A binder for this site on the S26 family signal peptidase of Ferrimicrobium sp. has to satisfy several kinds of chemistry at once. Tryptophan rings lie among serines, histidines and charged side chains, so covering the greasy surface also means taking water away from polar groups that then need new partners.

The target sequence is: MRRRARLALSLPSLVMASGALAWAMVQRYEVVGDSMCPTLTHGDRLLVLKWRWVPVGRILVLQDSHSDDPFIKRLVRRSHSSIWVEGDNSLGSTDSRQLGWFSNKSVVGWAIYRYYPSSRAGSLIGE

The starting binder is a nanobody (VHH): EVQLVESGGGLVQPGGSLRLSCTASGMTYKIQSMGWYRQAPGNQRELAATITSDGDTEYADSVKGRFTISRDKNTVYLQMNSLKPEDTAVYYCHLALLDDDDVYERYWGQGTQVTVSS

Here is the predicted structure of the unmutated complex.
Amino acid sequence: MRRRARLALSLPSLVMASGALAWAMVQRYEVVGDSMCPTLTHGDRLLVLKWRWVPVGRILVLQDSHSDDPFIKRLVRRSHSSIWVEGDNSLGSTDSRQLGWFSNKSVVGWAIYRYYPSSRAGSLIGE
Amino acid sequence: EVQLVESGGGLVQPGGSLRLSCTASGMTYKIQSMGWYRQAPGNQRELAATITSDGDTEYADSVKGRFTISRDKNTVYLQMNSLKPEDTAVYYCHLALLDDDDVYERYWGQGTQVTVSS
């Protein structure tokens, strides 16, 4: 006698799987330098969602294969697969104003939350 | 090898006009963008104007409405109108190529002097 078992996905199982996937897409970064002052300050620690298609106006993390270190800038403009990025501290930032366009493939992710220091912790999504 | 040939600089009175041109040759990768950056003595090199292969443009705020960038294949042009003494700088042609790793390789011309003086 063959039992037909219908696989029922429970709501708790779906929630746990979705949470595990979301956690795997988040990475921690520490701000070095002053290019994003006053919005971000040296030593701020951020949660970064590993998602390439960051909305214009938001803070993103970049790294290309020609650089050893990632860097943090604001997305000012997108043109097809190219992005124009600028630091909020124009005097202390080397960005597209000196280097021109960057490839969208250099985007590591979207800085969505500052978790440290606690006195300045909060969402960056509206930033 | 990649070469950038610049022309059109010079001395001009305030309110005058100049047209810069730059022709790129020797590329093995596709052009992603071309443009012009400028450097006055004691300052960092900064954007004047850039144009992507898709025709999108970006200008420094200080030149908007006075400068116009355009591109015809491997040649980029900068029409500079209503020139001011503050526009005095060395203007560098800029070329970005899209390499096989989707990283932009950047090249700079030798620079052409633009002097706006009475």
């Amino acid at each position: 006698m063959r039992r037909r078992a219908r696989l029922a996905l429970s709501l708790p199982s779906l929630v746990m799987a979705s949470g595990a996937l979301a956690w795997a897409m988040v990475q921690r970064y520490e701000v070095v330098g002053d290019s994003m002052c006053p919005t971000l300050t040296h030593g701020d620690r951020l949660l970064v969602l590993k998602w390439r298609w960051v909305p214009v106006g938001r803070i993103l993390v970049l790294q290309d294969s020609h650089s050893d270190d990632p860097f943090i800038k604001r997305l000012v403009r997108r043109s097809h697969s190219s992005i124009w990025v600028e630091g909020d501290n124009s005097l202390g930032s080397t960005d597209s104003r000196q280097l021109g366009w960057f490839s969208n493939k250099s985007v590591v992710g979207w800085a969505i939350y500052r978790y440290y220091p606690s006195s300045r912790a909060g969402s960056l999504i509206g930033e | 090898e990649v070469q950038l040939v610049e022309s059109g600089g010079g001395l001009v009175q305030p309110g005058g006009s100049l047209r810069l041109s730059c022709t790129a040759s020797g590329m093995t990768y596709k052009i992603q963008s071309m443009g012009w950056y400028r450097q006055a003595p004691g300052n960092q090199r900064e954007l004047a104007a850039t144009i992507t292969s898709d025709g999108d443009t970006e200008y420094a705020d200080s030149v908007k409405g006075r400068f116009t960038i355009s591109r015809d294949k491997n040649t980029v042009y900068l029409q500079m109108n209503s020139l001011k003494p503050e526009d005095t700088a060395v203007y560098y042609c800029h070329l970005a190529l899209l390499d096989d790793d989707d990283v932009y390789e950047r090249y700079w011309g030798q620079g052409t002097q633009v002097t706006v003086s009475s």

All structures and outcomes here are computed rather than measured, so each statement about binding is a prediction drawn from a modelled interface. Residues are numbered sequentially along each chain, without an antibody numbering scheme. Each mutant is compared with the parent, meaning the best design up to that point.

In the starting model, the binder's framework residues Y37, Q44 and L47 meet target W84 and the stretch from S96 to G100. CDR1 reaches target S82, while CDR2 faces target R77, S79, H80, W84 and W101. CDR3 runs along the target from L99 to K105 and also touches target D64, H66 and S82.

The first mutant, Q32→L + D54→T + D56→T + R106→F, is predicted to be severely damaging. In the parent, binder Q32, D54 and D56 hydrogen-bond to target S82, H80 and S79 respectively, and binder R106 bonds to the backbone of target L99 and W101. The mutant cannot be placed reliably on the target, so there are no new contacts to read. Replacing so many polar partners together plausibly undermines the interface, but no single change can be blamed.

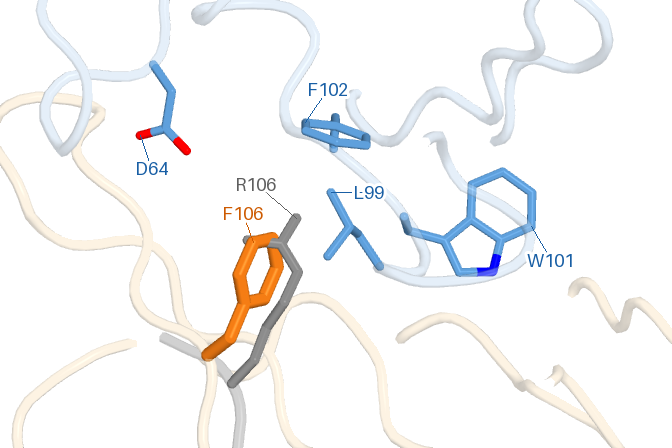
The R106→F change is shown near target D64, L99, W101 and F102, with the old side chain in gray, the new one in orange and target residues in blue. Dashes in these pictures mark polar contacts in a single prediction; only those that persist from model to model count as bonds in the text.

D54→T alone ranks worse than the parent. Threonine still lies against target H80 and hydrogen-bonds to it, as aspartate does, and binder Y37 gains contact with target R97. The contacts do not explain the decline, though a carboxylate may suit this histidine and serine loop better than a neutral, branched side chain.

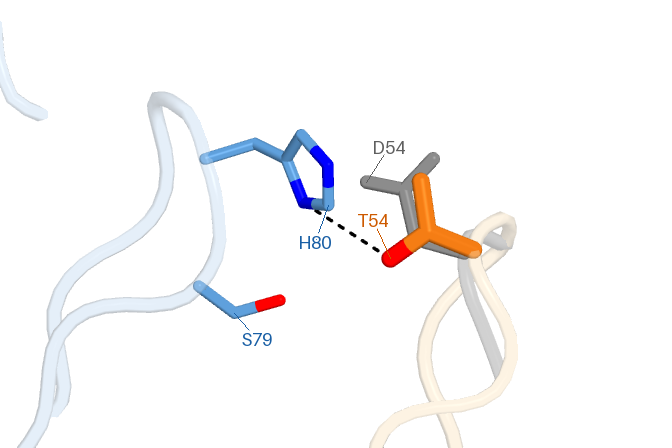
Binder D54→T is shown beside target S79 and H80.

With E105→K, the nanobody is far less likely to bind, by the model. The original CDR3 glutamate only grazes target H66, yet the lysine mutant has no dependable bound arrangement. So faint a contact hardly accounts for the result, and the charge reversal may instead disturb the loop's shape or its electrostatic fit to the target.

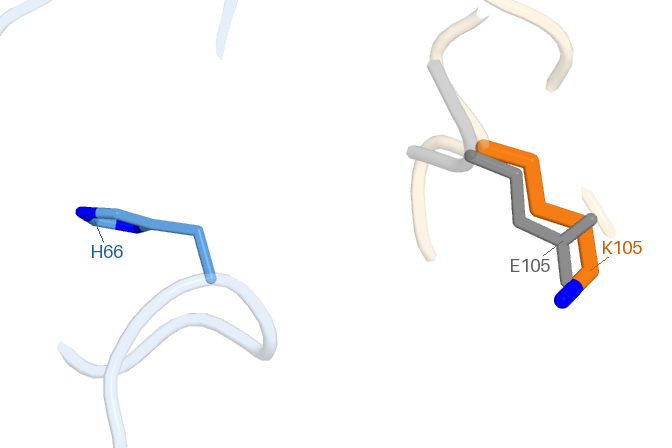
Binder E105→K is shown with target H66.

D56→N is predicted to impair binding. The amide keeps the hydrogen bond to target S79 but no longer fits closely against that residue. New contacts from binder Y37 to target R97 and from binder Q44 to target Q98 do not compensate. Aspartate and asparagine are nearly the same size, which suggests that the negative charge matters, perhaps because target R77 is nearby.

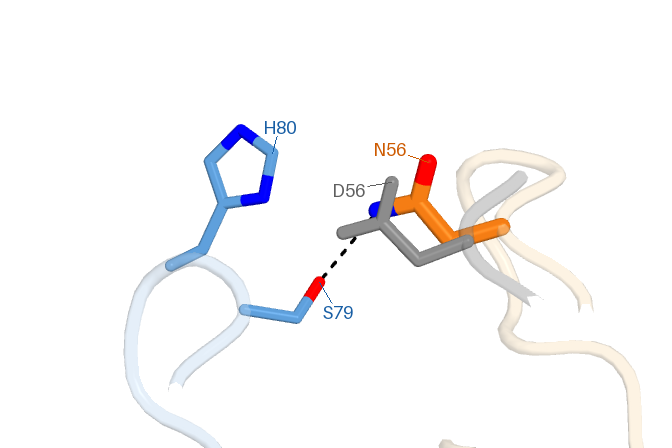
Binder D56→N is shown next to target S79 and H80.

The change D102→E ranks worse. Glutamate preserves the salt bridge and close contact with target K105, but the backbone hydrogen bond to target S103 disappears. Since the charge is the same, the likely issue is length: an extra methylene may force the loop to shift in order to keep the ion pair.

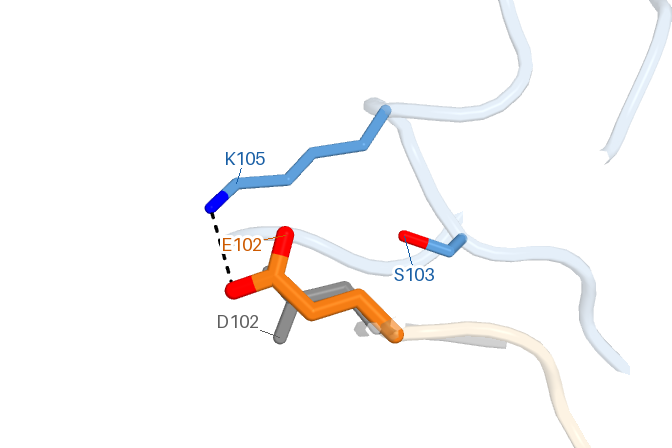
Binder D102→E is shown with target S103 and K105.

S33→Y + D56→Y + D102→N + Y104→L is predicted to diminish binding. Binder S33 scarcely reaches target W101, whereas tyrosine there covers target G100 and W101 and bonds to the backbone of L99 and W101. Against that gain, binder Y56 loses the hydrogen bond to target S79, and binder N102 loses the salt bridge to target K105. Binder L104 keeps target F102 and adds a backbone hydrogen bond to target H66, but gives up S82, W101 and S103. The losses appear to outweigh the gains. That agrees with the single changes at binder positions 56 and 102, although this mutant cannot apportion the cost.

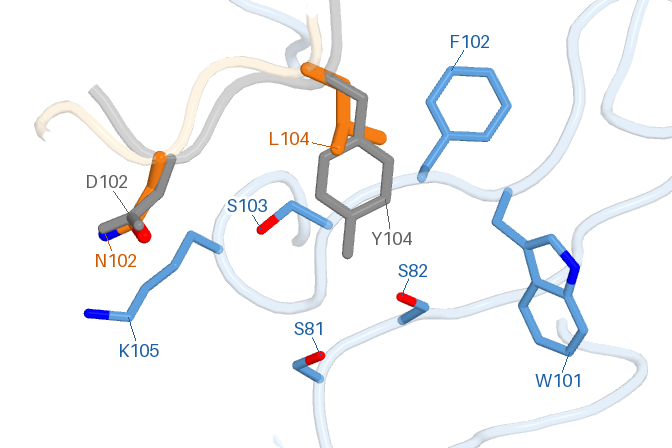
Binder Y104→L and D102→N are shown among target S81, S82, W101, F102, S103 and K105.

R106→I is predicted to impair binding severely. Arginine lies along target L99 and donates hydrogen bonds to the backbone of target L99 and W101. Isoleucine has neither the reach nor the side-chain donors, and the model finds no convincing complex. The earlier mutant with phenylalanine here fares the same way, consistent with this arginine acting as an anchor.

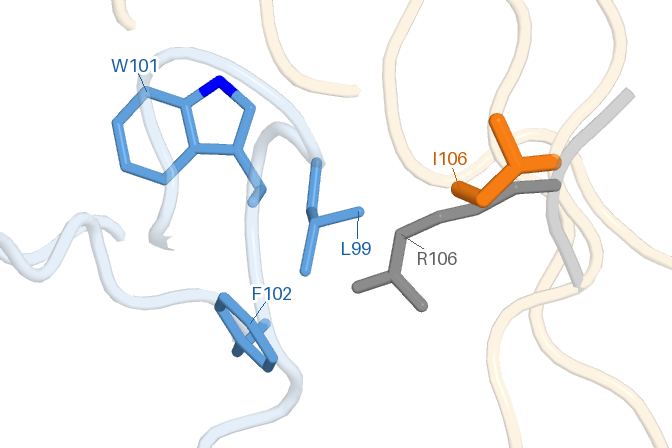
Binder R106→I is shown against target L99, W101 and F102.

V103→S is predicted to be tolerated, ranking about level with the parent. Valine rests against target D64 and H66, while serine hydrogen-bonds to target S65 and H66. This polar loop seems to accept either kind of contact. The change is not kept, and the starting design is still the parent.

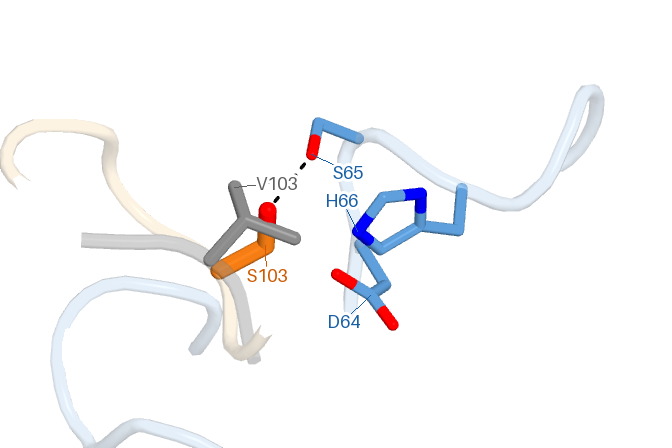
Binder V103→S is shown alongside target D64, S65 and H66.

T52→N is predicted to improve binding. Threonine simply sits against target W101; asparagine keeps that contact and adds hydrogen bonds to target S79 and S82. Its amide reaches farther and can both donate and accept, which probably suits serine hydroxyls at the edge of an aromatic patch. Nearby, binder Q32 moves its hydrogen bond from target S82 to S81, binder S33 settles against target W101, and binder Y37 meets target R97. This mutant becomes the parent.

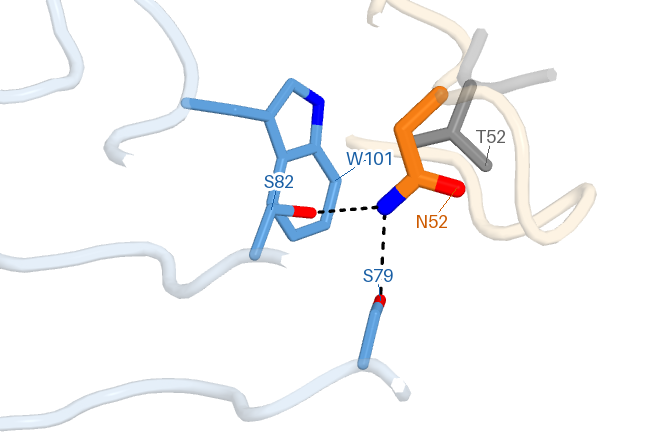
Binder T52→N is shown with target S79, S82 and W101.

On that background, D54→G ranks far worse. The parent's aspartate nestles against target S79 and H80 and hydrogen-bonds to the backbone of H80 and S81 as well as to the S81 side chain. Glycine makes no lasting contact, and binder S33 and T50 also lose interactions with target W101. Taken with the threonine result, this suggests that the carboxylate holds CDR2 in register on the target loop. Glycine's flexibility may add to the cost.

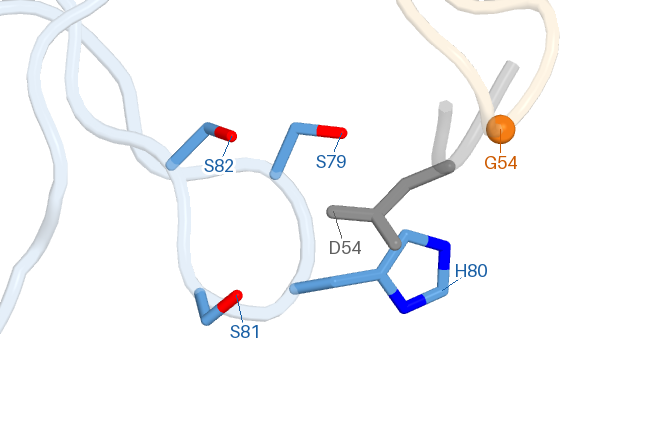
Binder D54→G is shown by the target loop of S79, H80, S81 and S82.

T57→D leaves predicted binding essentially unchanged. Either residue hydrogen-bonds to target R77 through the backbone, and the added carboxylate forms no salt bridge, which may be why the side chain matters little. Binder D101 gains contact with target H66, while interactions with target S65, S82 and W101 lapse elsewhere. The parent keeps T57.

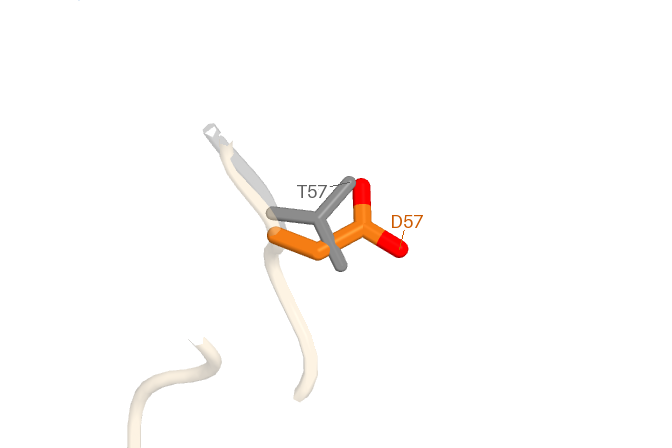
Binder T57→D is shown with no target residue close enough to be drawn.

Y104→V is predicted to be tolerated, with no clear gain or loss. Tyrosine spreads over target S82, W101, F102 and S103 and bonds to the backbone of S81. Of these, valine retains only target S103, but it adds a backbone hydrogen bond to target S65, and binder R106 gains a salt bridge with target D64. These interactions may offset the missing ring, so a residue with a broad footprint can still be replaceable. The change is not carried forward.

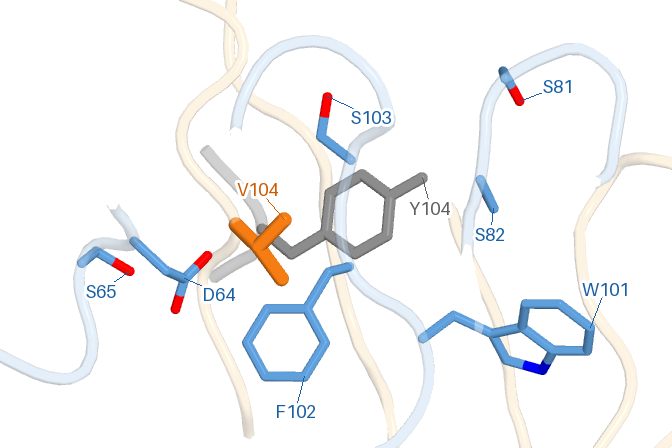
Binder Y104→V is shown amid target D64, S65, S81, S82, W101, F102 and S103.

S33→I makes binding much less likely, by the model. Isoleucine touches target W101 just as serine does, but binder T50 loses its hydrogen bond to that tryptophan. Binder Y37 also loses its bond to the target S96 backbone and its contact with R97. A side chain that branches close to the backbone may nudge its neighbors out of place. Size alone is a less convincing explanation, since tyrosine finds room here in an earlier combination, albeit one that ranks worse.

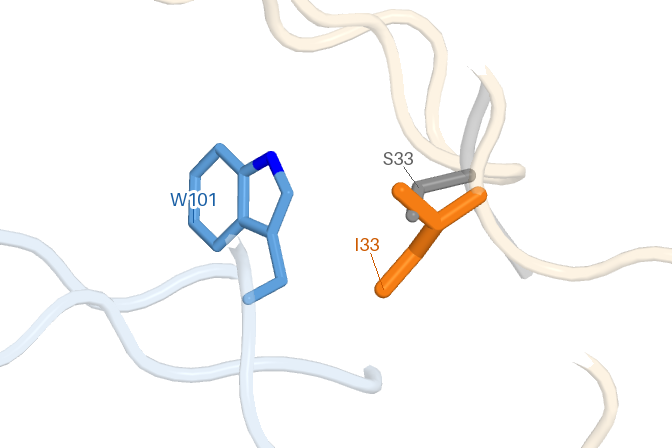
Binder S33→I is shown beside target W101.

E58→M is predicted to be advantageous. Glutamate forms a salt bridge with target R77 while lying against target W84 and W101. Methionine gives up the ion pair but stays in contact with each of these residues. A flexible, sulfur-containing side chain is a good partner for indole rings, and it probably avoids the cost of partly burying a charge beside them. The new parent carries N52 and M58.

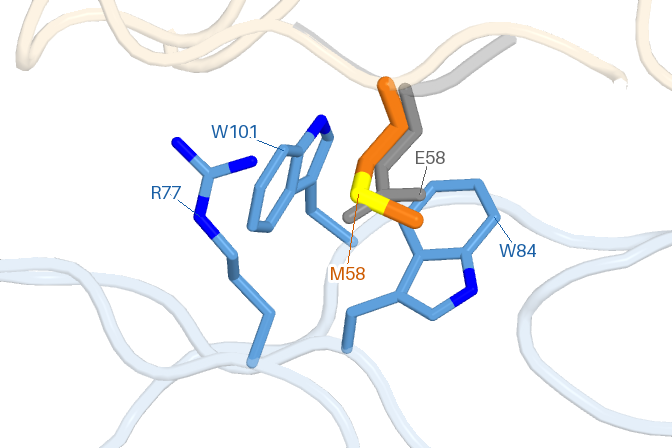
Binder E58→M is shown with target R77, W84 and W101.

K30→E + Q32→L + Y104→T + E105→Y is predicted to boost binding. Binder Q32 only brushes target S81 and S82 in the parent, whereas leucine fits against target F102 and S103, surface that binder Y104 vacates. Binder T104 makes a backbone hydrogen bond to target S65, and binder R106 pairs with target D64, echoing the valine mutant. Binder L98 also gains target S103. The hydrogen bonds from binder T50 to target W101 and from binder D99 to target H66 are lost, as is the contact of binder M58 with target R77.

Binder positions 30 and 105 have no persistent target contact before or after. Tyrosine's acceptance at 105 hints that the earlier trouble there comes from introducing lysine more than from removing glutamate. L32 and T104 may complement each other, but no variant isolates the source of the gain. All four changes pass into the parent.

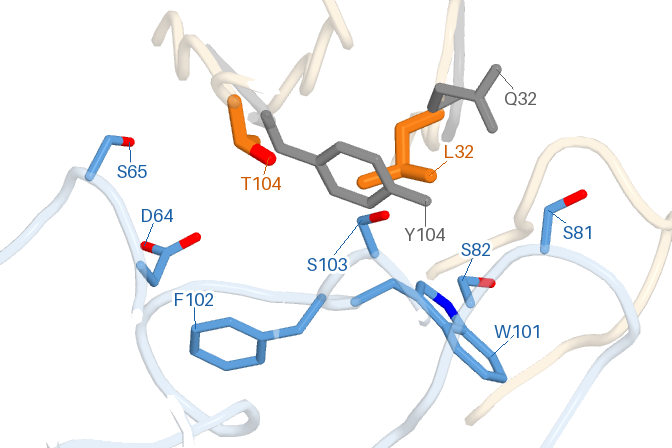
Binder Y104→T and Q32→L are shown among target D64, S65, S81, S82, W101, F102 and S103.

I51→K ranks about the same as the parent. Both side chains make only glancing contact with target W101, and the one loss elsewhere is the close fit of binder D56 against target R77. This position seems to contribute little directly to the interface, and the change is not kept.

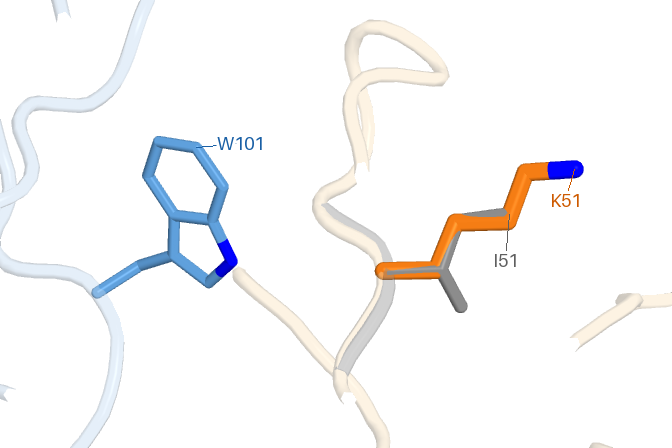
Binder I51→K is shown near target W101.

The best design overall carries K30→E + Q32→L + T52→N + E58→M + Y104→T + E105→Y. It ranks far better than the start, and its interface is modelled with confidence.

Its sequence is: EVQLVESGGGLVQPGGSLRLSCTASGMTYEILSMGWYRQAPGNQRELAATINSDGDTMYADSVKGRFTISRDKNTVYLQMNSLKPEDTAVYYCHLALLDDDDVTYRYWGQGTQVTVSS

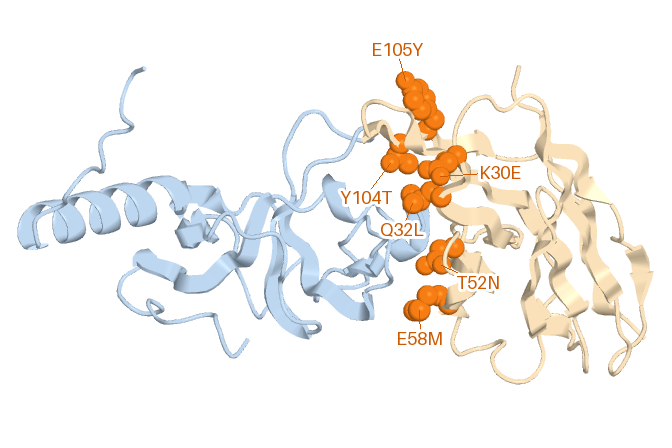
The whole final complex is shown with the target in pale blue, the binder in pale orange and the side chains that differ from the start as orange spheres.

Against this target, the predictions favor largely uncharged cover for the aromatic residues, surrounded by well-placed polar groups. Binder M58 and T50 cover target W84 and W101, a small S33 sits beside W101, and binder L32 meets target F102 when paired with a small residue at 104. Framework Y37 and L47 extend the interface, though neither is varied. The target loop from S79 to S82 is best served by an amide at binder position 52 and aspartates at 54 and 56, with D56 also pairing with target R77. In CDR3, the model prefers the short acid D102 opposite target K105, and an arginine at 106 that reaches both target D64 and the L99 backbone.

Binder positions 51, 57, 103 and 104 accept the single substitutions tried. The predictions argue against removing the carboxylates at 54 or 56, lengthening the one at 102, placing isoleucine at 33 or lysine at 105, and trading R106 for a hydrophobic side chain.